Client: The target is a glutaredoxin domain-containing protein from Caudoviricetes, and the site is a largely helical surface with adjoining loops.

Target sequence: MVKVYSKYNCKNCKQVKRLLKFSEIDYVEINVEDNEEAFKYVKEELGFSNLPVIVAQDVEPFEFNSIKVNEFVKSHAHG

Starting antibody Fv: VH: QVQLVQSGAEVKKPGASVKVSCKASGYSSEVQYIHWVRQAPGQGLEWMGYILIDTGYPKYNEKFRGKATMTSDTSASTAYMELSSLRSDDTAVYYCARLNPFYMTLDYWGQGTTVTVSS VL: DIVMTQSPSTLSASVGDRVTITCKASQDIDDYLAWYQQKPGKAPKLLISDTDDLESGVPSRFSGSGSGTEFTLTISSLQPDDFATYFCQQDVDKSMTFGQGTKLEIK

Modelled complex:
């Protein structure tokens, strides 16, 4: 299961979600502004400040980085 | 700068097949979805499907399932579309276009390949 | 499938006119709507992404607006280079659909 941690009014979150949807990569969006535990997880446990943050079983969690997003999509697109 | 260069015009008889190529150049290592769009004479744009060049994964518009076969050659950065059992109503200009990874719009287009099917 | 319907089918106008082309979607597509320009014998050219984001190099007289199911392309002061056919396109679905086109002709 791919998790995308996001916030409101986040251009990079919008970009990443659209790319994942088009690439047929199933994901669950978790908005950290609506979920205190998710905010703590991203900020305190993962130590990330840049959204979106992607969490998946087979890769290290990463915060927004266009190179990492492209490589993730390249390796996961269409199954 | 991204460039898409398509193979030249083709004239075919009904029942034949044709293979159109679309070579991508000037791109980075970004995800490469190549879409195919046709335009019959005097008509609008009709989406046929796409292919992911790096994996050869195709997605077809149901209308063209069985008519079109999309393949790729990753080492040549080239997408192919083969049209089988050609009929006169397959006469059209066939475009390839790159999907912009940010906007999901078709930002670079090939010059088009005219396929004419006549007896 | 999401059906995109453009109006008008043909529009006659003079240089300097303000023109508006409408595109309606059969269902809510948020702001995931693009506009393309096509001249005879040429490939389509992307003008606008996400309803109102102008592509680099597109003159500022072009603008887009709308949301949900109704969208417009506006040319504030028509120039000779703008006579062409315009297509809208949705990209919210896994498959793309285009409007049928609006031909903009010189009056």
């Amino acid at each position: 299961m791919v998790k995308v941690y996001s916030k409101y009014n986040c251009k990079n979150c919008k970009q990443v979600k659209r790319l994942l949807k088009f690439s047929e990569i199933d994901y669950v969006e978790i908005n950290v502004e609506d979920n205190e535990e998710a905010f703590k997880y991203v900020k305190e446990e993962l130590g990330f400040s840049n959204l979106p943050v992607i969490v998946a079983q087979d890769v290290e969690p990463f915060e927004f980085n266009s190179i990492k997003v492209n490589e993730f999509v390249k390796s996961h697109a269409h199954g | 700068q991204v460039q898409l260069v398509q193979s030249g015009a083709e004239v075919k008889k009904p029942g034949a097949s044709v293979k159109v190529s679309c070579k991508a150049s000037g791109y980075s290592s970004e995800v490469q979805y190549i879409h195919w769009v046709r335009q019959a004479p005097g008509q609008g744009l009709e989406w046929m499907g796409y292919i992911l060049i790096d994996t050869g994964y195709p997605k077809y518009n149901e209308k063209f399932r069985g008519k079109a076969t999309m393949t790729s050659d990753t080492s040549a950065s080239t997408a192919y579309m083969e049209l089988s059992s050609l009929r006169s109503d397959d006469t059209a200009v066939y475009y390839c276009a790159r999907l912009n990874p940010f906007y999901m719009t078709l930002d670079y287009w090939g010059q088009g390949t005219t396929v004419t099917v006549s007896s | 499938d999401i059906v995109m319907t453009q109006s008008p089918s043909t529009l006659s106008a003079s240089v300097g006119d303000r023109v508006t082309i409408t595109c309606k979607a059969s269902q809510d597509i948020d702001d995931y709507l693009a506009w393309y320009q096509q001249k005879p014998g040429k490939a389509p050219k992307l003008l606008i992404s996400d309803t109102d984001d102008l592509e680099s190099g597109v003159p500022s007289r072009f603008s887009g607006s709308g949301s949900g199911t109704e969208f417009t392309l506006t040319i504030s002061s028509l120039q000779p280079d703008d006579f062409a056919t315009y297509f809208c396109q949705q990209d919210v679905d896994k498959s793309m659909t285009f409007g049928q086109g609006t031909k903009l002709e010189i009056k």

Consultant: Structures and the effects of swaps are all inferred by computation, not measured. Numbering runs sequentially along each chain.

Client: How does swapping VH Tyr33 to Ile and VH Tyr57 to Phe affect affinity?

Consultant: The starting design has no reliable placement on the target, so its contacts are unknown. Predicted affinity shows no discernible change, and placement stays uncertain. The start remains our baseline.

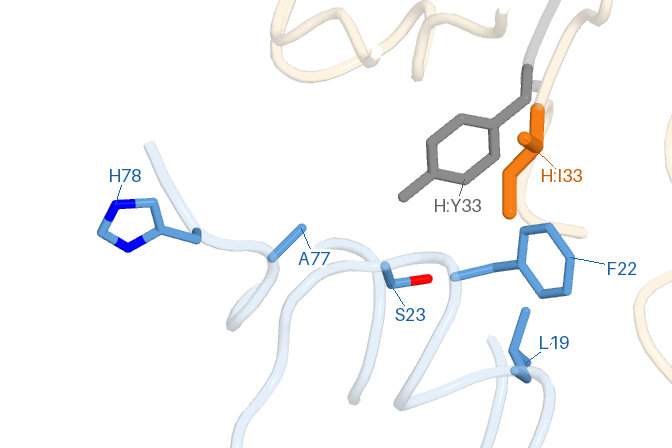
VH Tyr33 to Ile, with the old side chain gray, the new one orange, and target residues including Phe22 and His78 blue. Throughout, dashed lines are the polar contacts of just the one model drawn; the description keeps to bonds found in a majority of the models.

Client: Does the variant with VH Tyr103 to Phe and VL Asp31 to Ala lose affinity?

Consultant: Yes, predicted affinity drops. A hydroxyl and a negative charge go together, and there are no dependable contacts to show which matters.

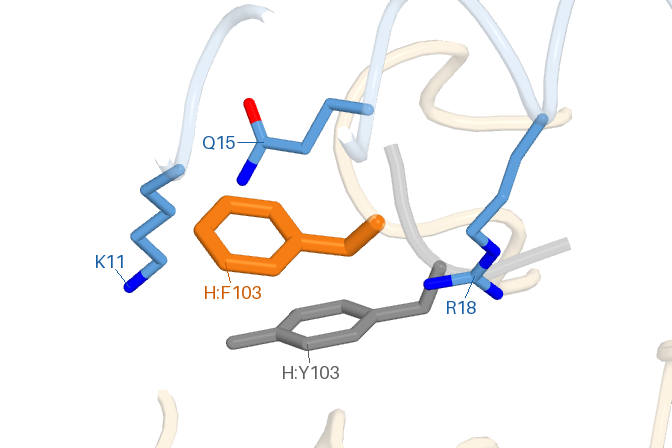
VH Tyr103 to Phe, with target Lys11, Gln15 and Arg18.

Client: Would VH Pro101 to Asp with VH Phe102 to Leu bind more strongly or more weakly?

Consultant: More weakly, by prediction. The binding geometry is still unresolved, and so is the cause.

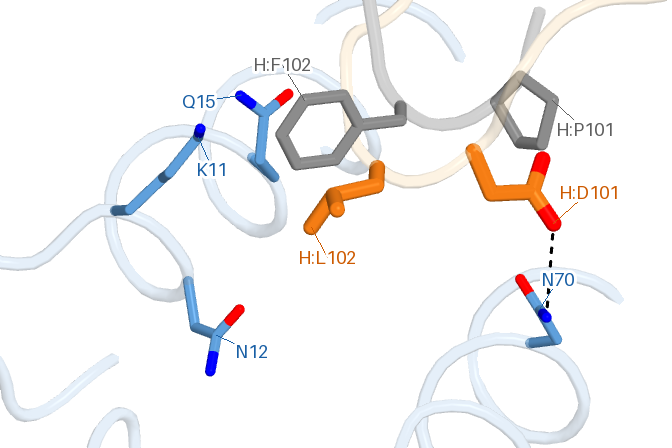
VH Pro101 to Asp and Phe102 to Leu, with target Gln15 and Asn70.

Client: What does VL Lys94 to His do to affinity?

Consultant: Predicted affinity increases greatly, and this becomes the baseline. The Fv now has a defined position, with VL His94 hydrogen-bonding to the backbone of target Phe22 and resting against Phe22 and Glu24. A compact ring probably fits here better than a long, flexible lysine.

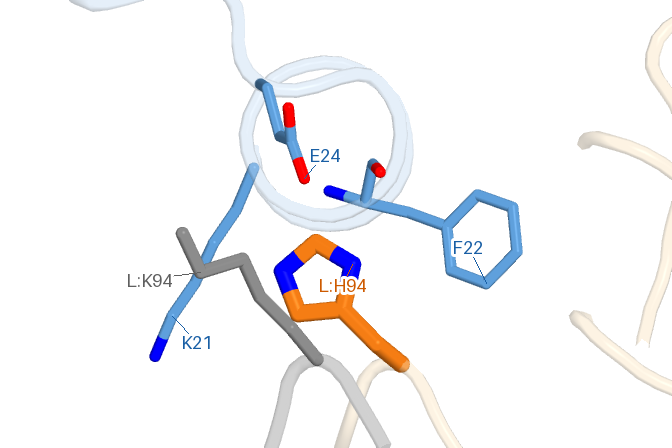
VL Lys94 to His, with target Lys21, Phe22 and Glu24.

Client: Does VH Thr55 to Ala cost affinity?

Consultant: The threonine only grazes target Lys74. Predicted affinity falls sharply, and placement becomes uncertain. So slight a contact doesn't explain the loss.

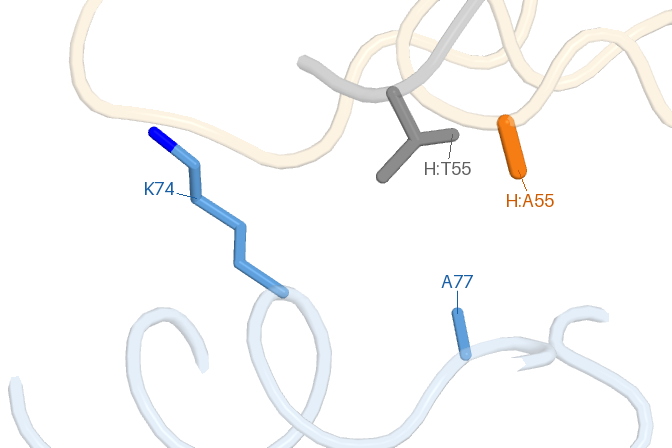
VH Thr55 to Ala, with target Lys74 and Ala77.

Client: Would VH Tyr57 to His make a stronger or weaker binder?

Consultant: The tyrosine lies against target His78. The prediction is much weaker, with no settled arrangement. The smaller, more polar ring apparently cannot stand in for it.

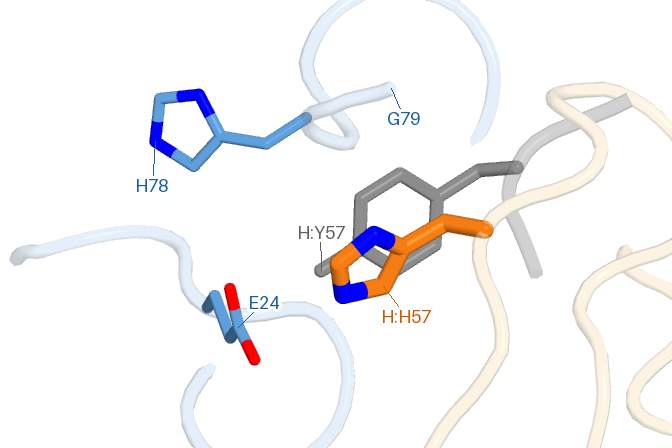
VH Tyr57 to His, with target Glu24 and His78.

Client: Evaluate VH Phe102 to Asn.

Consultant: The phenylalanine nestles against target Gln15, Ser66 and Val69. Computed affinity decreases steeply, and the Fv loses its defined position. A small amide probably cannot replace the ring's broad nonpolar surface.

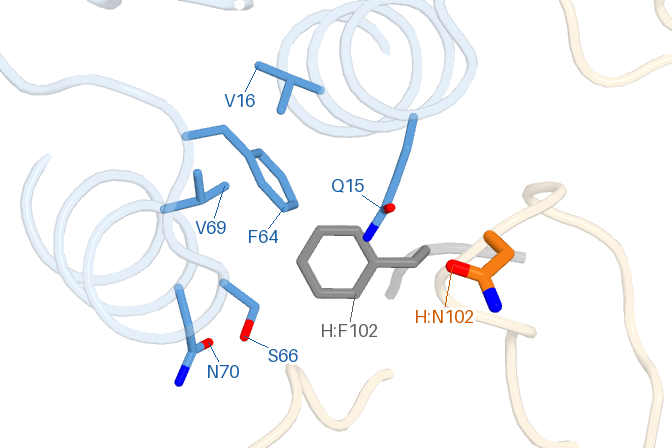
VH Phe102 to Asn, with target Gln15, Ser66 and Val69.

Client: Is affinity lost with VH Tyr57 to Gln plus VH Lys59 to Tyr?

Consultant: The tyrosine touches target His78, while the lysine has no consistent partner. Yes, a large loss is predicted, with no dependable placement. Removing the ring at 57 may contribute, but neither swap is isolated.

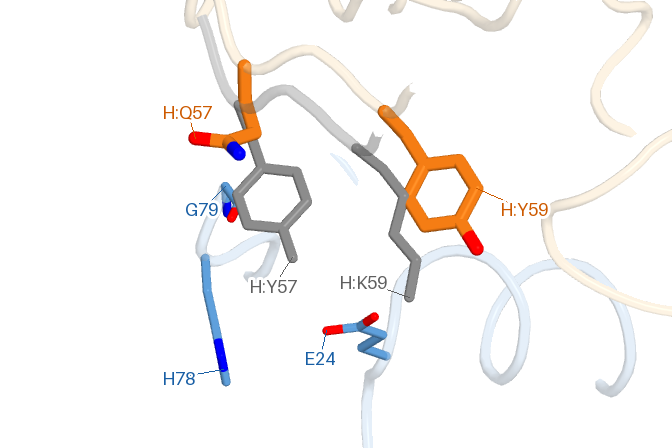
VH Tyr57 to Gln and Lys59 to Tyr, with target Glu24 and His78.

Client: Stronger or weaker with VL Val92 to Tyr and VL His94 to Lys?

Consultant: The valine brushes target Arg18, and the histidine engages target Phe22 and Glu24. Much weaker, by prediction, and placement is unclear again. Undoing the earlier gain could account for that, so the tyrosine's effect is unknown.

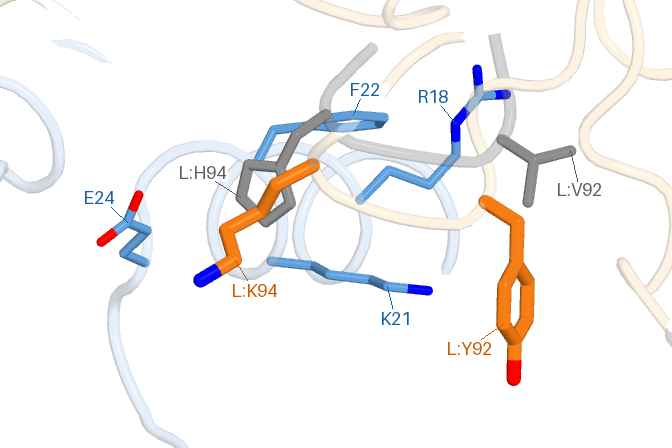
VL Val92 to Tyr and His94 to Lys, with target Arg18, Phe22 and Glu24.

Client: What is the effect of VH Leu52 to Thr with VH Phe102 to His?

Consultant: The leucine skims target Ala77 and His78; the phenylalanine covers target Gln15, Ser66 and Val69. Expected affinity decreases greatly, leaving no reliable geometry. Both swaps add polarity, so either could weaken hydrophobic packing.

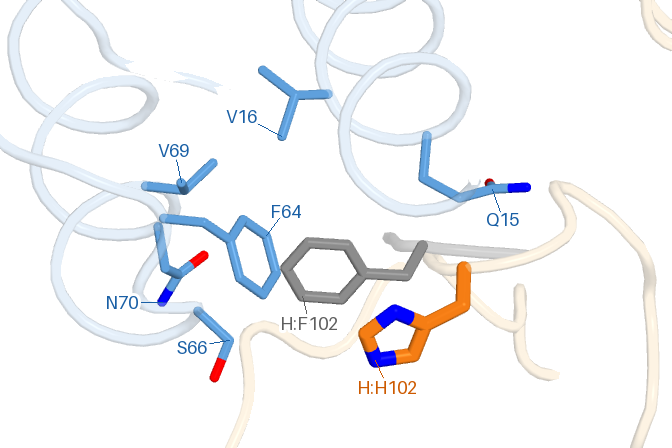
VH Phe102 to His, with target Gln15, Ser66 and Val69.

Client: Does VH Tyr57 to Phe alone lose affinity?

Consultant: This is the ring against target His78. Yes, the predicted loss is large, although phenylalanine keeps that contact. The VH Val31 backbone loses its hydrogen bond to target Asn70, while VL Asp50 gains one to target Gln15. The hydroxyl seems to matter, though the baseline's contacts don't show why.

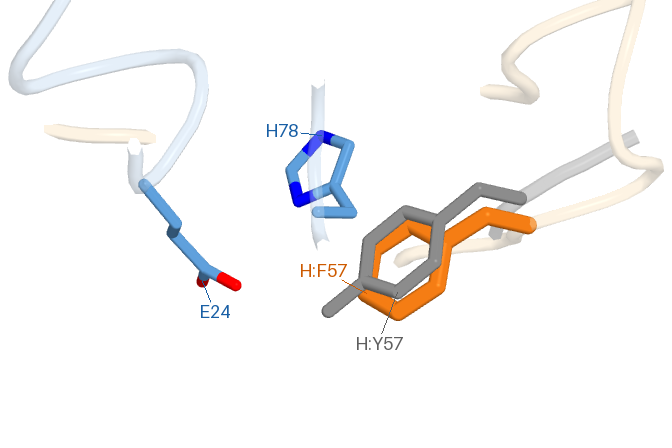
VH Tyr57 to Phe, with target Glu24 and His78.

Client: Would you call VH Tyr50 to Glu stronger or weaker?

Consultant: The tyrosine leans on target Phe22. Weaker, as modelled. Glutamate still reaches Phe22, and VH Lys59 gains a salt bridge to target Glu24, but VH Tyr33 no longer packs against target His78, nor VL His94 against Glu24. The ring may support its neighbours' fit.

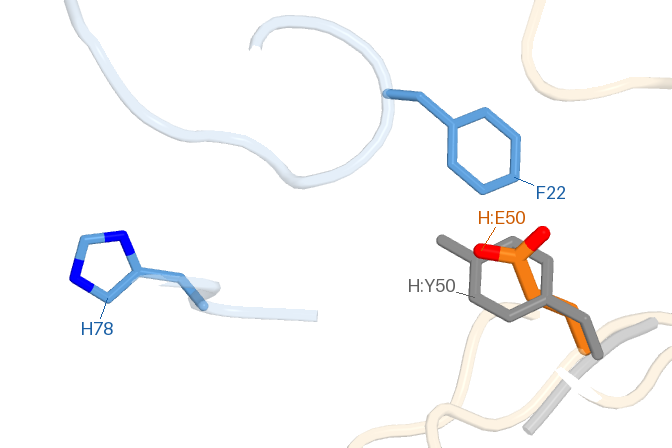
VH Tyr50 to Glu, with target Phe22 and His78.

Client: How does VH Met104 to Gln affect affinity?

Consultant: The methionine spans target Arg18, Leu19 and Phe22. Predicted affinity decreases sharply. Glutamine keeps only Arg18, and VL His94 loses contact with target Glu24. Despite its similar length, the amide probably suits the hydrophobic Leu19 and Phe22 poorly.

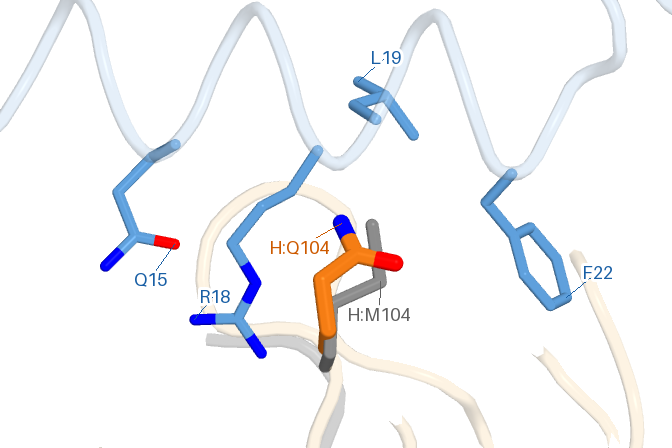
VH Met104 to Gln, with target Arg18, Leu19 and Phe22.

Client: Does the VH Val31 to Pro variant lose affinity?

Consultant: The valine touches target Val73 and Lys74, and its backbone hydrogen-bonds to target Asn70. No, it gains predicted affinity and becomes the baseline. Proline gives up that bond but sits against all three residues.

New hydrogen bonds join VH Ser29 to target Asn70 and VH Tyr57 to target Glu24, and VH Tyr50 reaches target His78. The salt bridge from VH Asp54 to target Lys74 goes, as does the VL Asp91 backbone bond to target Arg18. Proline may stiffen the loop in a suitable shape.

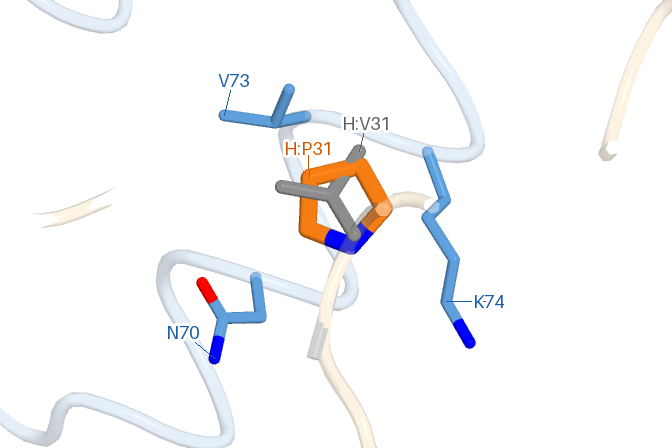
VH Val31 to Pro, with target Asn70, Val73 and Lys74.

Client: If VH Pro101 to Leu were made, would binding be stronger or weaker?

Consultant: The proline rests on target Leu19. Weaker, by prediction, though leucine keeps that contact. Salt bridges form to target Lys14 and Lys74, but the hydrogen bonds from VH Ser29 to target Asn70 and VH Tyr33 to target Ser23 disappear. The extra bulk may shift the interface.

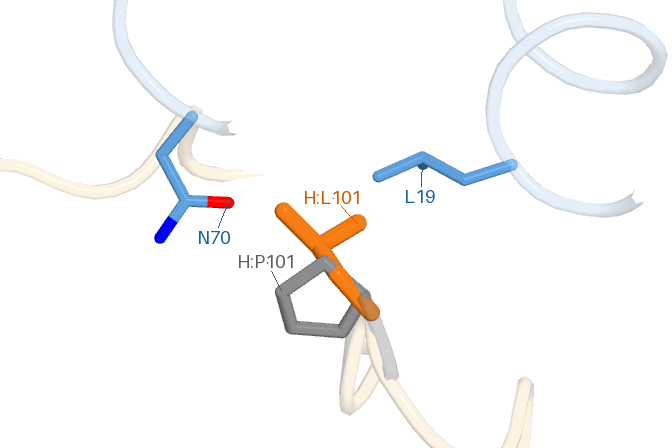
VH Pro101 to Leu, with target Leu19 and Asn70.

Client: Evaluate VH Pro101 to Val with VL Tyr32 to Glu.

Consultant: The proline meets target Leu19, and the tyrosine lies along target Lys14 and Arg18. Predicted affinity increases, and both swaps are kept. The new residues retain those contacts, and glutamate adds a salt bridge to Arg18 as VL Asp91 loses its own. The VH Phe102 backbone also gains a hydrogen bond to Arg18. An acid plausibly suits this basic patch, and valine may fit where leucine crowds, but the credit cannot be divided.

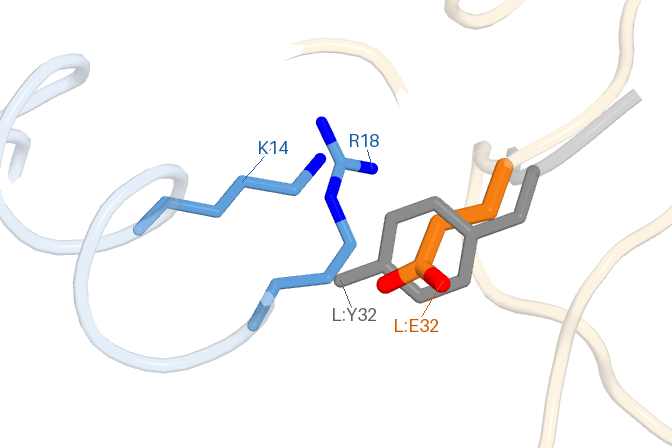
VL Tyr32 to Glu, with target Lys14 and Arg18.

Client: Which design is best overall?

Consultant: The one combining VH Val31 to Pro, VH Pro101 to Val, VL Tyr32 to Glu and VL Lys94 to His. It is predicted to bind far better than the start, through a well-defined interface.

Final sequence: VH: QVQLVQSGAEVKKPGASVKVSCKASGYSSEPQYIHWVRQAPGQGLEWMGYILIDTGYPKYNEKFRGKATMTSDTSASTAYMELSSLRSDDTAVYYCARLNVFYMTLDYWGQGTTVTVSS VL: DIVMTQSPSTLSASVGDRVTITCKASQDIDDELAWYQQKPGKAPKLLISDTDDLESGVPSRFSGSGSGTEFTLTISSLQPDDFATYFCQQDVDHSMTFGQGTKLEIK

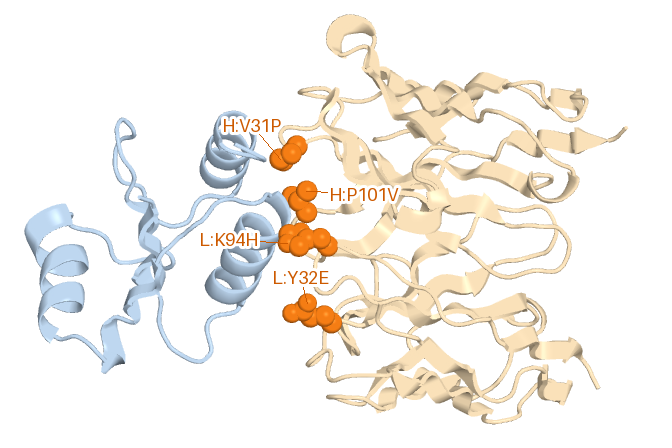
The final complex, with the target pale blue, the binder pale orange and the changed side chains as orange spheres.

Client: What does this target want from a binder?

Consultant: The predictions favor a nonpolar centre: VH Val101 and Met104 on target Leu19, VH Met104 and Tyr50 on target Phe22, and VH Phe102 against target Val69. Around it, they favor histidine at VL 94 beside target Phe22, proline at VH 31 against target Val73, and tyrosine at VH 57 by target Glu24 and His78. Acids at VL 31, 32, 50 and 53 pair with the target's Lys11, Lys14 and Arg18, though no variant tests one alone.

They argue against polar replacements for VH Tyr50, Phe102 or Met104, leucine at VH 101, lysine at VL 94, trimming VH Thr55 to alanine, and removing even the hydroxyl from VH Tyr57. New salt bridges alone do not ensure a predicted gain when packing or hydrogen bonds are lost elsewhere.